# Designing a Minibinder for a Rhizobium Clp Protease Subunit

How can a small helical protein cover exposed hydrocarbon without stranding the charges beside it? That is the problem posed by this site on ATP-dependent Clp protease proteolytic subunit 3 from Rhizobium etli, where isoleucines and tryptophans lie among arginines and carboxylates.

Target sequence: MNDEEQDDKTKELPLGKETEANLFKSRSIFIYGPINQELAQKVCSQLVALAAASDEDIRIYVNSPGGHVESGDSIHDMVKFIKPKVWMIGTGWVASAGALIYVAAPRERRLCLPNTRFLLHQPSGGTRGMASDIEIQAREIIKMNERLNKIMAEATGQPLEKIAKDTDRDYWLSAEEAKDYGLVSRIVTSQADI

Starting binder, 69 residues: GHTLEELEEATYYFSKVIKLFLNRIDSLIERYIKLKDEDDEERKFVKQMIDEIIEDFVEFLKGVKEFFQ

A model of the two together, with the target as the first chain:
């Protein structure tokens, strides 16, 4: 039959390639879904490629429940590393490692769509492999949570003690609550607002 | 064996991590109960979060058990 399709896959590839080309031209990146190493490599590669192409601003749309913290760290650090300014646009959910990525931009460049929700919480696990020294593992979990709280406090302007208390349990914020909290600078309703 | 200092330090960190798990589990259960009649999609999501954190907690406790063997 049609091996360039799957079937209709080949018919969609030209639209997929055209979409990818237009996204690159518009300097737009979409971080959707769980954060993992494959996503981080893709996003970081896009950031490097866009930075090599131009110093113009980059836009990242974030809709993620979170995931692997070190992968989130990699994206967070890359955003700060490159020369072009990065705008973050929250949409859907911005949670956990997704929020870590989101706050890589300064507040004035953190926007969200009206129905966006934010979930702030401390990672509680995810350390795999051998727990041959469980004390070291426990110490690293605590250090990671303290570090993430400091990042969030700096990003929002909230006192560290308040961040630690709020993230000790799952802390759910609407778009307006996130704006009041210092996570978001503006809630936007139109592409013209970006 | 472990020295007294090693035991005191390990227990300190074990307690803090256990508290993290318990606080989050409690928070998720509270939300799950609140959602029972109104939002099937979010309730499924919260239940999945509860399942995952319980799995992680069990794995952590297995490590603590091995530390004392």
């Amino acid at each position: 039959m049609n091996d360039e399709e799957q079937d209709d896959k080949t018919k969609e590839l030209p639209l997929g390639k055209e979409t990818e080309a237009n996204l690159f031209k518009s300097r737009s990146i979409f971080i959707y879904g769980p954060i993992n190493q494959e996503l981080a490599q893709k996003v970081c590669s896009q950031l490097v490629a866009l930075a090599a192409a131009s110093d113009e601003d980059i836009r990242i749309y974030v809709n993620s429940p979170g995931g692997h913290v070190e992968s989130g760290d990699s994206i967070h650090d890359m955003v700060k590393f490159i020369k072009p300014k990065v705008w973050m646009i929250g949409t859907g959910w911005v949670a956990s490692a997704g929020a870590l990525i989101y706050v890589a931009a300064p507040r004035e460049r953190r926007l969200c769509l009206p129905n966006t929700r934010f979930l702030l919480h401390q990672p509680s696990g995810g350390t795999r492999g051998m727990a041959s020294d469980i004390e070291i593992q426990a110490r690293e979990i605590i250090k990671m949570n303290e570090r993430l709280n400091k990042i969030m406090a700096e990003a929002t302007g909230q006192p560290l003690e308040k961040i630690a208390k709020d993230t000790d349990r799952d802390y759910w914020l609407s778009a307006e609550e996130a704006k009041d909290y210092g996570l978001v600078s503006r809630i936007v309703t139109s592409q013209a607002d970006i | 064996g472990h020295t007294l200092e090693e035991l005191e330090e390990a227990t300190y960190y074990f307690s803090k991590v256990i508290k993290l798990f318990l606080n989050r589990i409690d928070s998720l259960i509270e939300r799950y109960i609140k959602l029972k009649d109104e939002d099937d999609e979010e309730r499924k999501f919260v239940k999945q979060m509860i399942d995952e954190i319980i799995e992680d907690f069990v794995e952590f406790l297995k490590g603590v058990k091995e530390f004392f063997q």

The site includes a target helix bearing I134, A138 and I142, loops around S124 and R169, and strands bearing W93, R117 and W172. The binder meets it with two helices. Every structure and outcome here is computed, and none has been measured. Each design is made from the current lead, initially the starting binder, and compared with it.

## The target helix and the S124 loop

The first design changes E to N at position 6, F to Y at positions 14 and 21, and D to Q at position 56. It ranks far worse and is dropped.

In the starting binder, F14 rests on target I134, E135 and A138, and F21 on target S124, while binder E6 and D56 only graze the surface. Burying new tyrosine hydroxyls could be costly, but the variant has no reliable modelled placement, and no single substitution can be blamed.

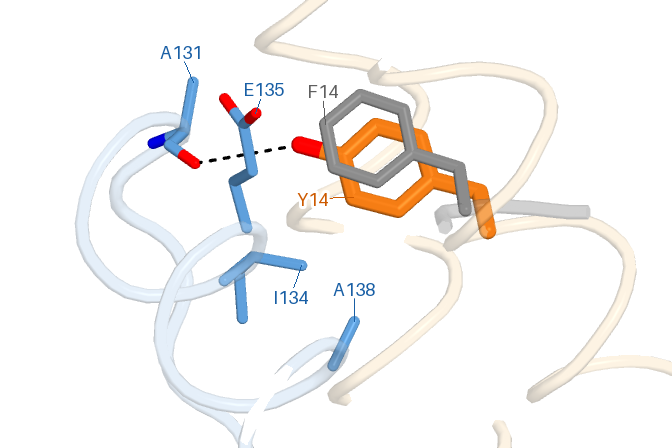
F to Y at binder position 14 near target I134, E135 and A138, with the old side chain gray, the new one orange and target residues blue. These views use one predicted model apiece and draw its polar contacts as dashes; the text counts only contacts that most of the models share.

Changing D to E at position 56 is predicted to be beneficial, and this design becomes the current lead. The aspartate only brushes target G126 and R128, whereas glutamate, one methylene longer, hydrogen bonds to target S124. Binder V46 also gains packing on target W172, and binder M49 on target L119, so the benefit may come from a wider settling of the second helix.

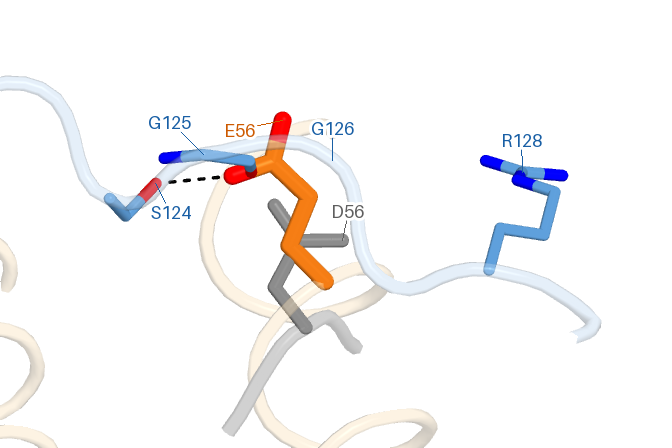
D to E at binder position 56, beside target S124, G125, G126 and R128.

The next design combines E to K at position 8, S to P at position 15, Q to E at position 48 and M to L at position 49. It ranks slightly better, and all four substitutions are carried forward.

Binder positions 8, 15 and 48 have no persistent target contact before or after, and L49 touches target L119 less than methionine does. Elsewhere, binder R24 gains a hydrogen bond to target H121, and binder E6 replaces E9 as the like charge near target E135. The small gain cannot be assigned to any one change.

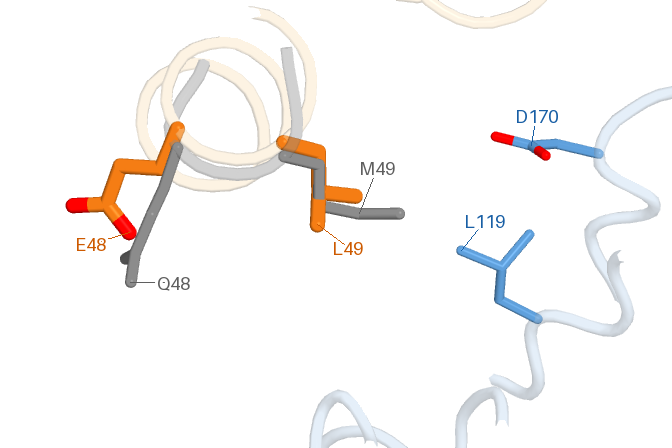
M to L at binder position 49 and Q to E at position 48, with target L119 and D170.

With V to I at position 17, predicted affinity is lower, so valine stays. Both side chains sit against target A138, I141 and I142, but other contacts shift: binder R24 loses its hydrogen bond to target H121, and binder F45 leaves target W93. A plausible inference is that valine already fills this space, and an extra carbon displaces the binder.

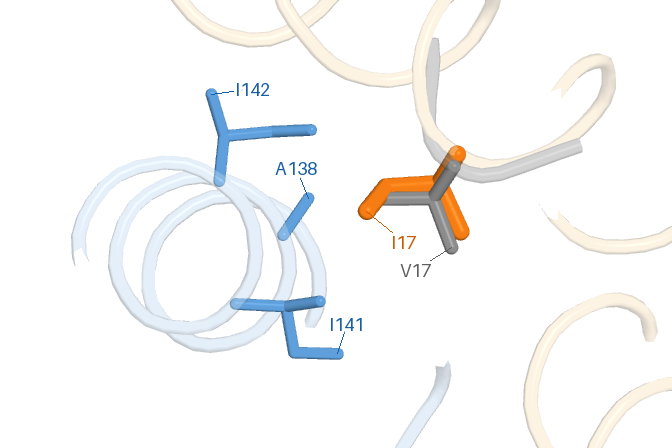
V to I at binder position 17, against target A138, I141 and I142.

## The binder's second helix

Substituting I to L at position 50 is predicted to be advantageous and gives a new current lead. Neither residue keeps contact with the target, so interface contacts do not explain the result. Leucine generally suits helices better than beta-branched isoleucine, and it may help the binder's own fold.

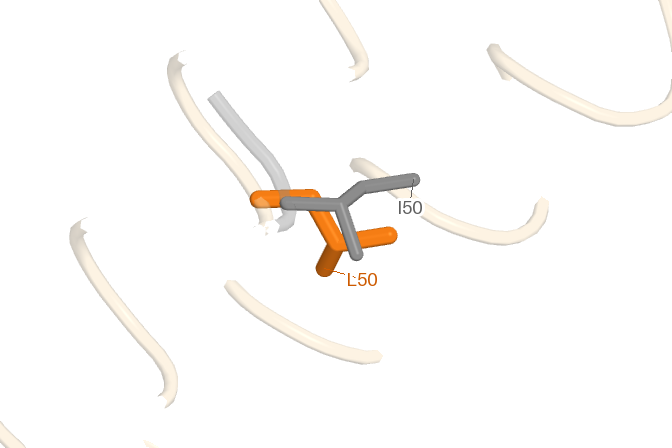
I to L at binder position 50, with no target residue near enough to draw.

Reverting E to D at position 56 is predicted to be neutral, and the current lead keeps glutamate. The hydrogen bond to target S124 gives way to packing on target G126, while binder E59 gains a salt bridge to target R128 and binder E66 meets target A131. These contacts may compensate. The earlier advantage of glutamate therefore seems to depend on the surrounding sequence.

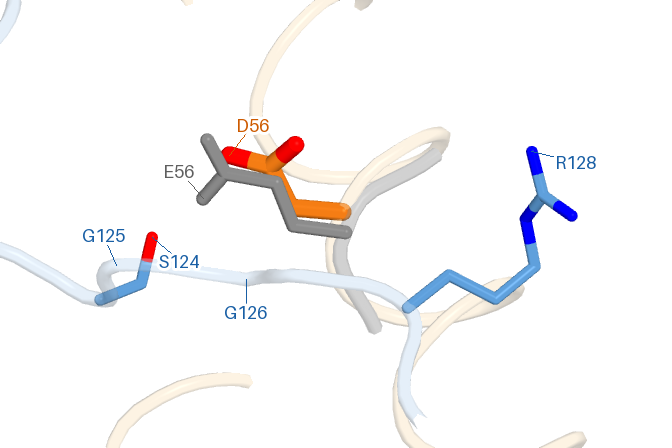
E to D at binder position 56, beside target S124, G125, G126 and R128.

## Aromatic contacts at the target strands and helix

A design with R to V at position 31 ranks worse and is set aside. The arginine lies against target W172, and valine touches both W172 and target W93. Although new polar contacts form elsewhere, binder R24 loses its salt bridge to target D170, as does binder D26 to target R169. The shorter side chain may gain its local packing at the expense of neighboring charge pairs.

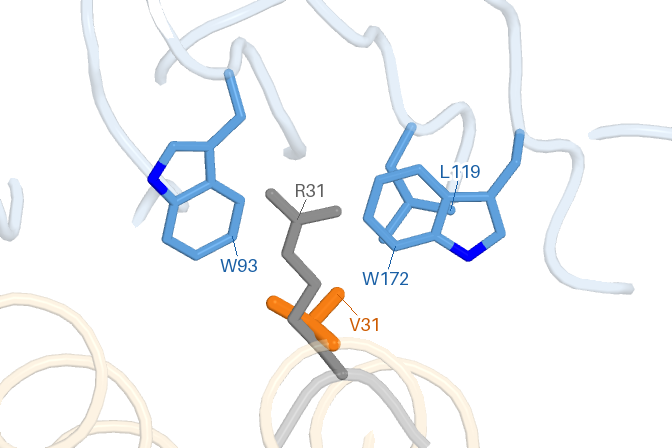
R to V at binder position 31 near target W93, L119 and W172, with the old binder overlaid on the new pose.

Changing Y to W at position 13 is predicted to be deleterious, and tyrosine is retained. Either ring covers target A138, R139 and I142, so the larger indole adds no new packing partner. Binder E6 also comes close to the like charge of target D133, which may contribute to the loss.

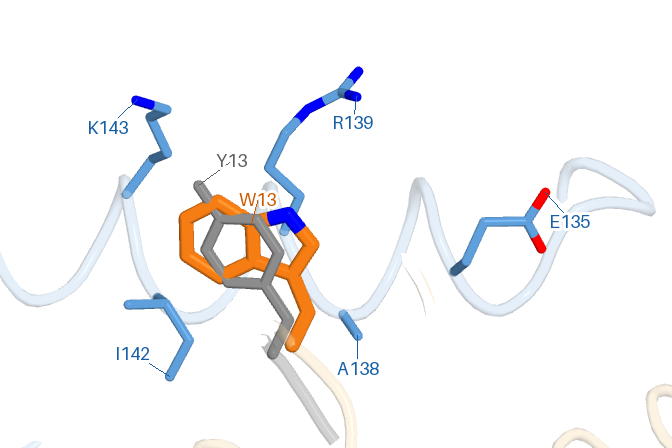
Y to W at binder position 13, with target A138, R139 and I142.

Another design changes Y to E at position 13, F to W at position 14, N to K at position 23 and F to W at position 45. Predicted affinity is far lower, and the current lead stands.

In that lead, binder Y13 and F14 cover the target helix, binder N23 hydrogen bonds to target D168, and binder F45 nestles against target P65, W93 and W172. The variant cannot be docked with confidence. Disturbing several contact regions at once is a likely cause, but their contributions cannot be separated.

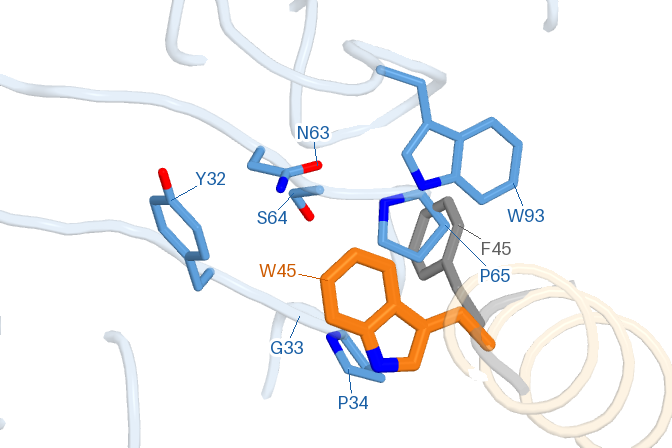
F to W at binder position 45 near target Y32, P65 and W93, with the old binder overlaid on the new pose.

## Charge pairs at target R117 and D170

The substitution D to G at position 39 is predicted to be damaging and is not kept. In the binder's loop, D39 forms a salt bridge with target R117, whereas glycine makes no lasting contact. Losing the charge pair is the simplest explanation, though added loop flexibility could also matter.

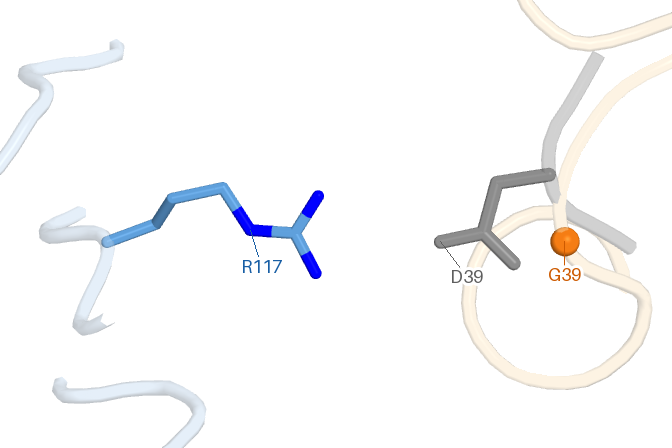
D to G at binder position 39, next to target R117.

Exchanging R to N at position 24 is predicted to be tolerated, ranking about the same, and arginine remains. Binder R24 leans on target H121 and pairs with target D170. Asparagine instead hydrogen bonds to H121, packs against target P123 and D170, and makes a backbone hydrogen bond to D170. Neutral polar contacts can apparently stand in for this salt bridge.

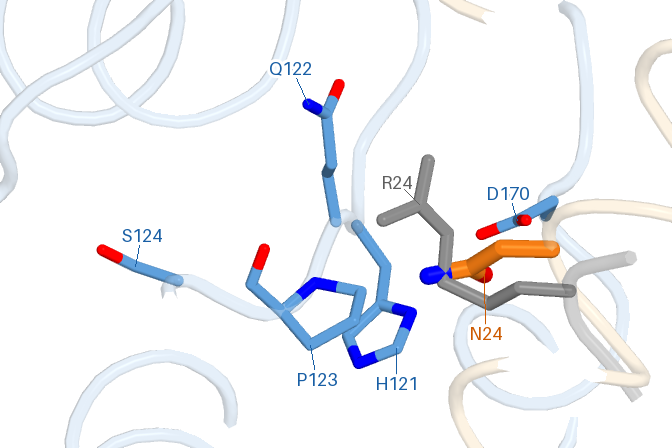
R to N at binder position 24, among target H121, P123 and D170.

## Around target I134 and R169

Four substitutions come together here: E to Y at position 9, F to R at position 14, R to W at position 31 and F to L at position 60. The design ranks far worse and is discarded.

No dependable bound arrangement emerges. In the current lead, binder E9 pairs with target R139, binder R31 lies on target W172, and binder F14 and F60 share target I134 and A138. Removing a charge pair or pushing arginine into a nonpolar patch could each hurt. All three designs that alter binder F14 fare very badly, but none isolates that position.

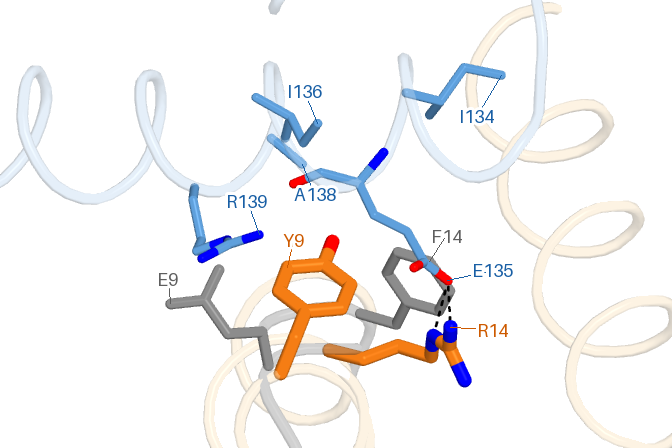
E to Y at binder position 9 and F to R at position 14, with target I134, E135, A138 and R139.

A further design joins S to D at position 27, F to E at position 45, E to D at position 56 and G to A at position 63. Its predicted affinity is slightly lower, so none is adopted.

Binder D27 adds a salt bridge to target R169, which serine only rests against, but it also sits near negatively charged target D170. Binder A63 meets target I134 more fully than glycine does. Meanwhile, binder E45 gives up the packing on target P65, W93 and W172, and binder D56 loses the hydrogen bond to target S124. Gains and losses may nearly cancel.

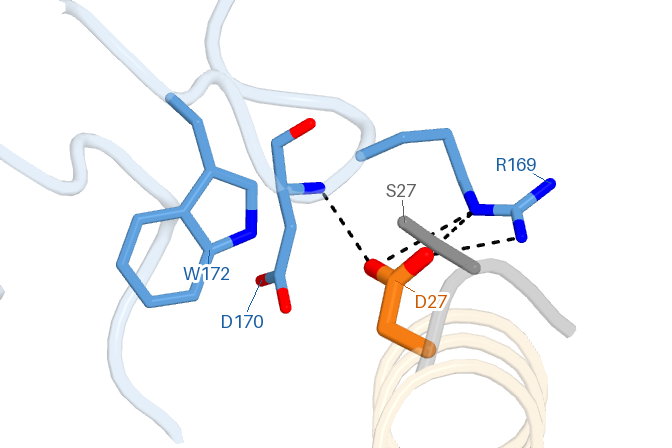
S to D at binder position 27, near target R169, D170 and W172.

On its own, F to Y at position 60 is predicted to be deleterious, and phenylalanine stays. Both rings contact target I134 and A138, while packing at target S124 passes from binder L20 to I53. The added hydroxyl may be poorly accommodated in this nonpolar patch, though the contacts do not establish that.

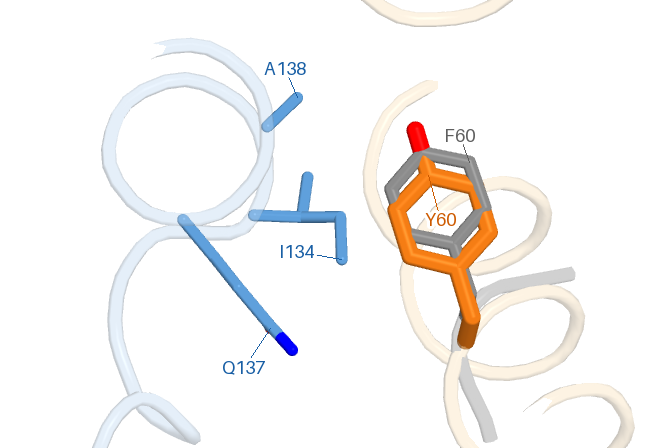
F to Y at binder position 60, against target I134, Q137 and A138.

## The whole interface

The best design is the one produced by I to L at position 50, and it also carries binder K8, P15, E48, L49 and E56. It ranks far better than the start, with moderate confidence in its predicted interface.

Final binder sequence: GHTLEELKEATYYFPKVIKLFLNRIDSLIERYIKLKDEDDEERKFVKELLDEIIEEFVEFLKGVKEFFQ

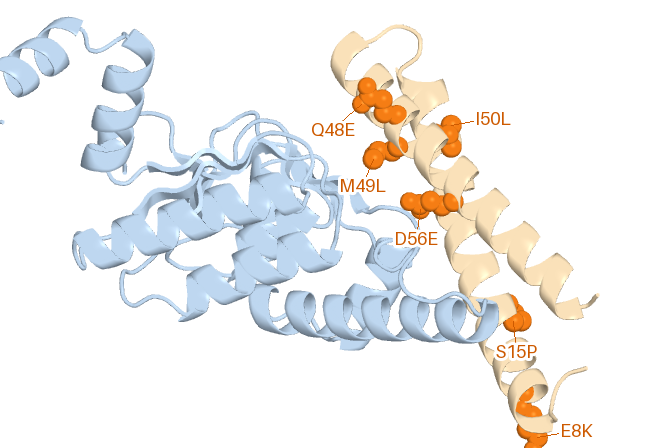
The final complex, with the target pale blue, the binder pale orange and side chains that differ from the start as orange spheres.

The predictions favor closely fitted, largely nonpolar side chains against the target helix: binder Y13, F14, V17, F60 and F67. Binder F45, V46 and the long side chain of R31 cover the tryptophans of the target strands, and leucine is preferred at binder position 50, away from the interface.

Around these patches, the favored design supplies complementary charges: binder E9 for target R139, binder D26 and E30 for target R169, and binder D39 and E42 for target R117. Binder N23 offers a hydrogen bond to target D168, while binder position 24 accepts arginine or asparagine and position 56, in the final sequence, accepts either acid. The predictions argue against enlarging binder Y13 or V17, adding a hydroxyl to F60, shortening R31 to valine, replacing D39 with glycine, or changing several aromatic contacts at once.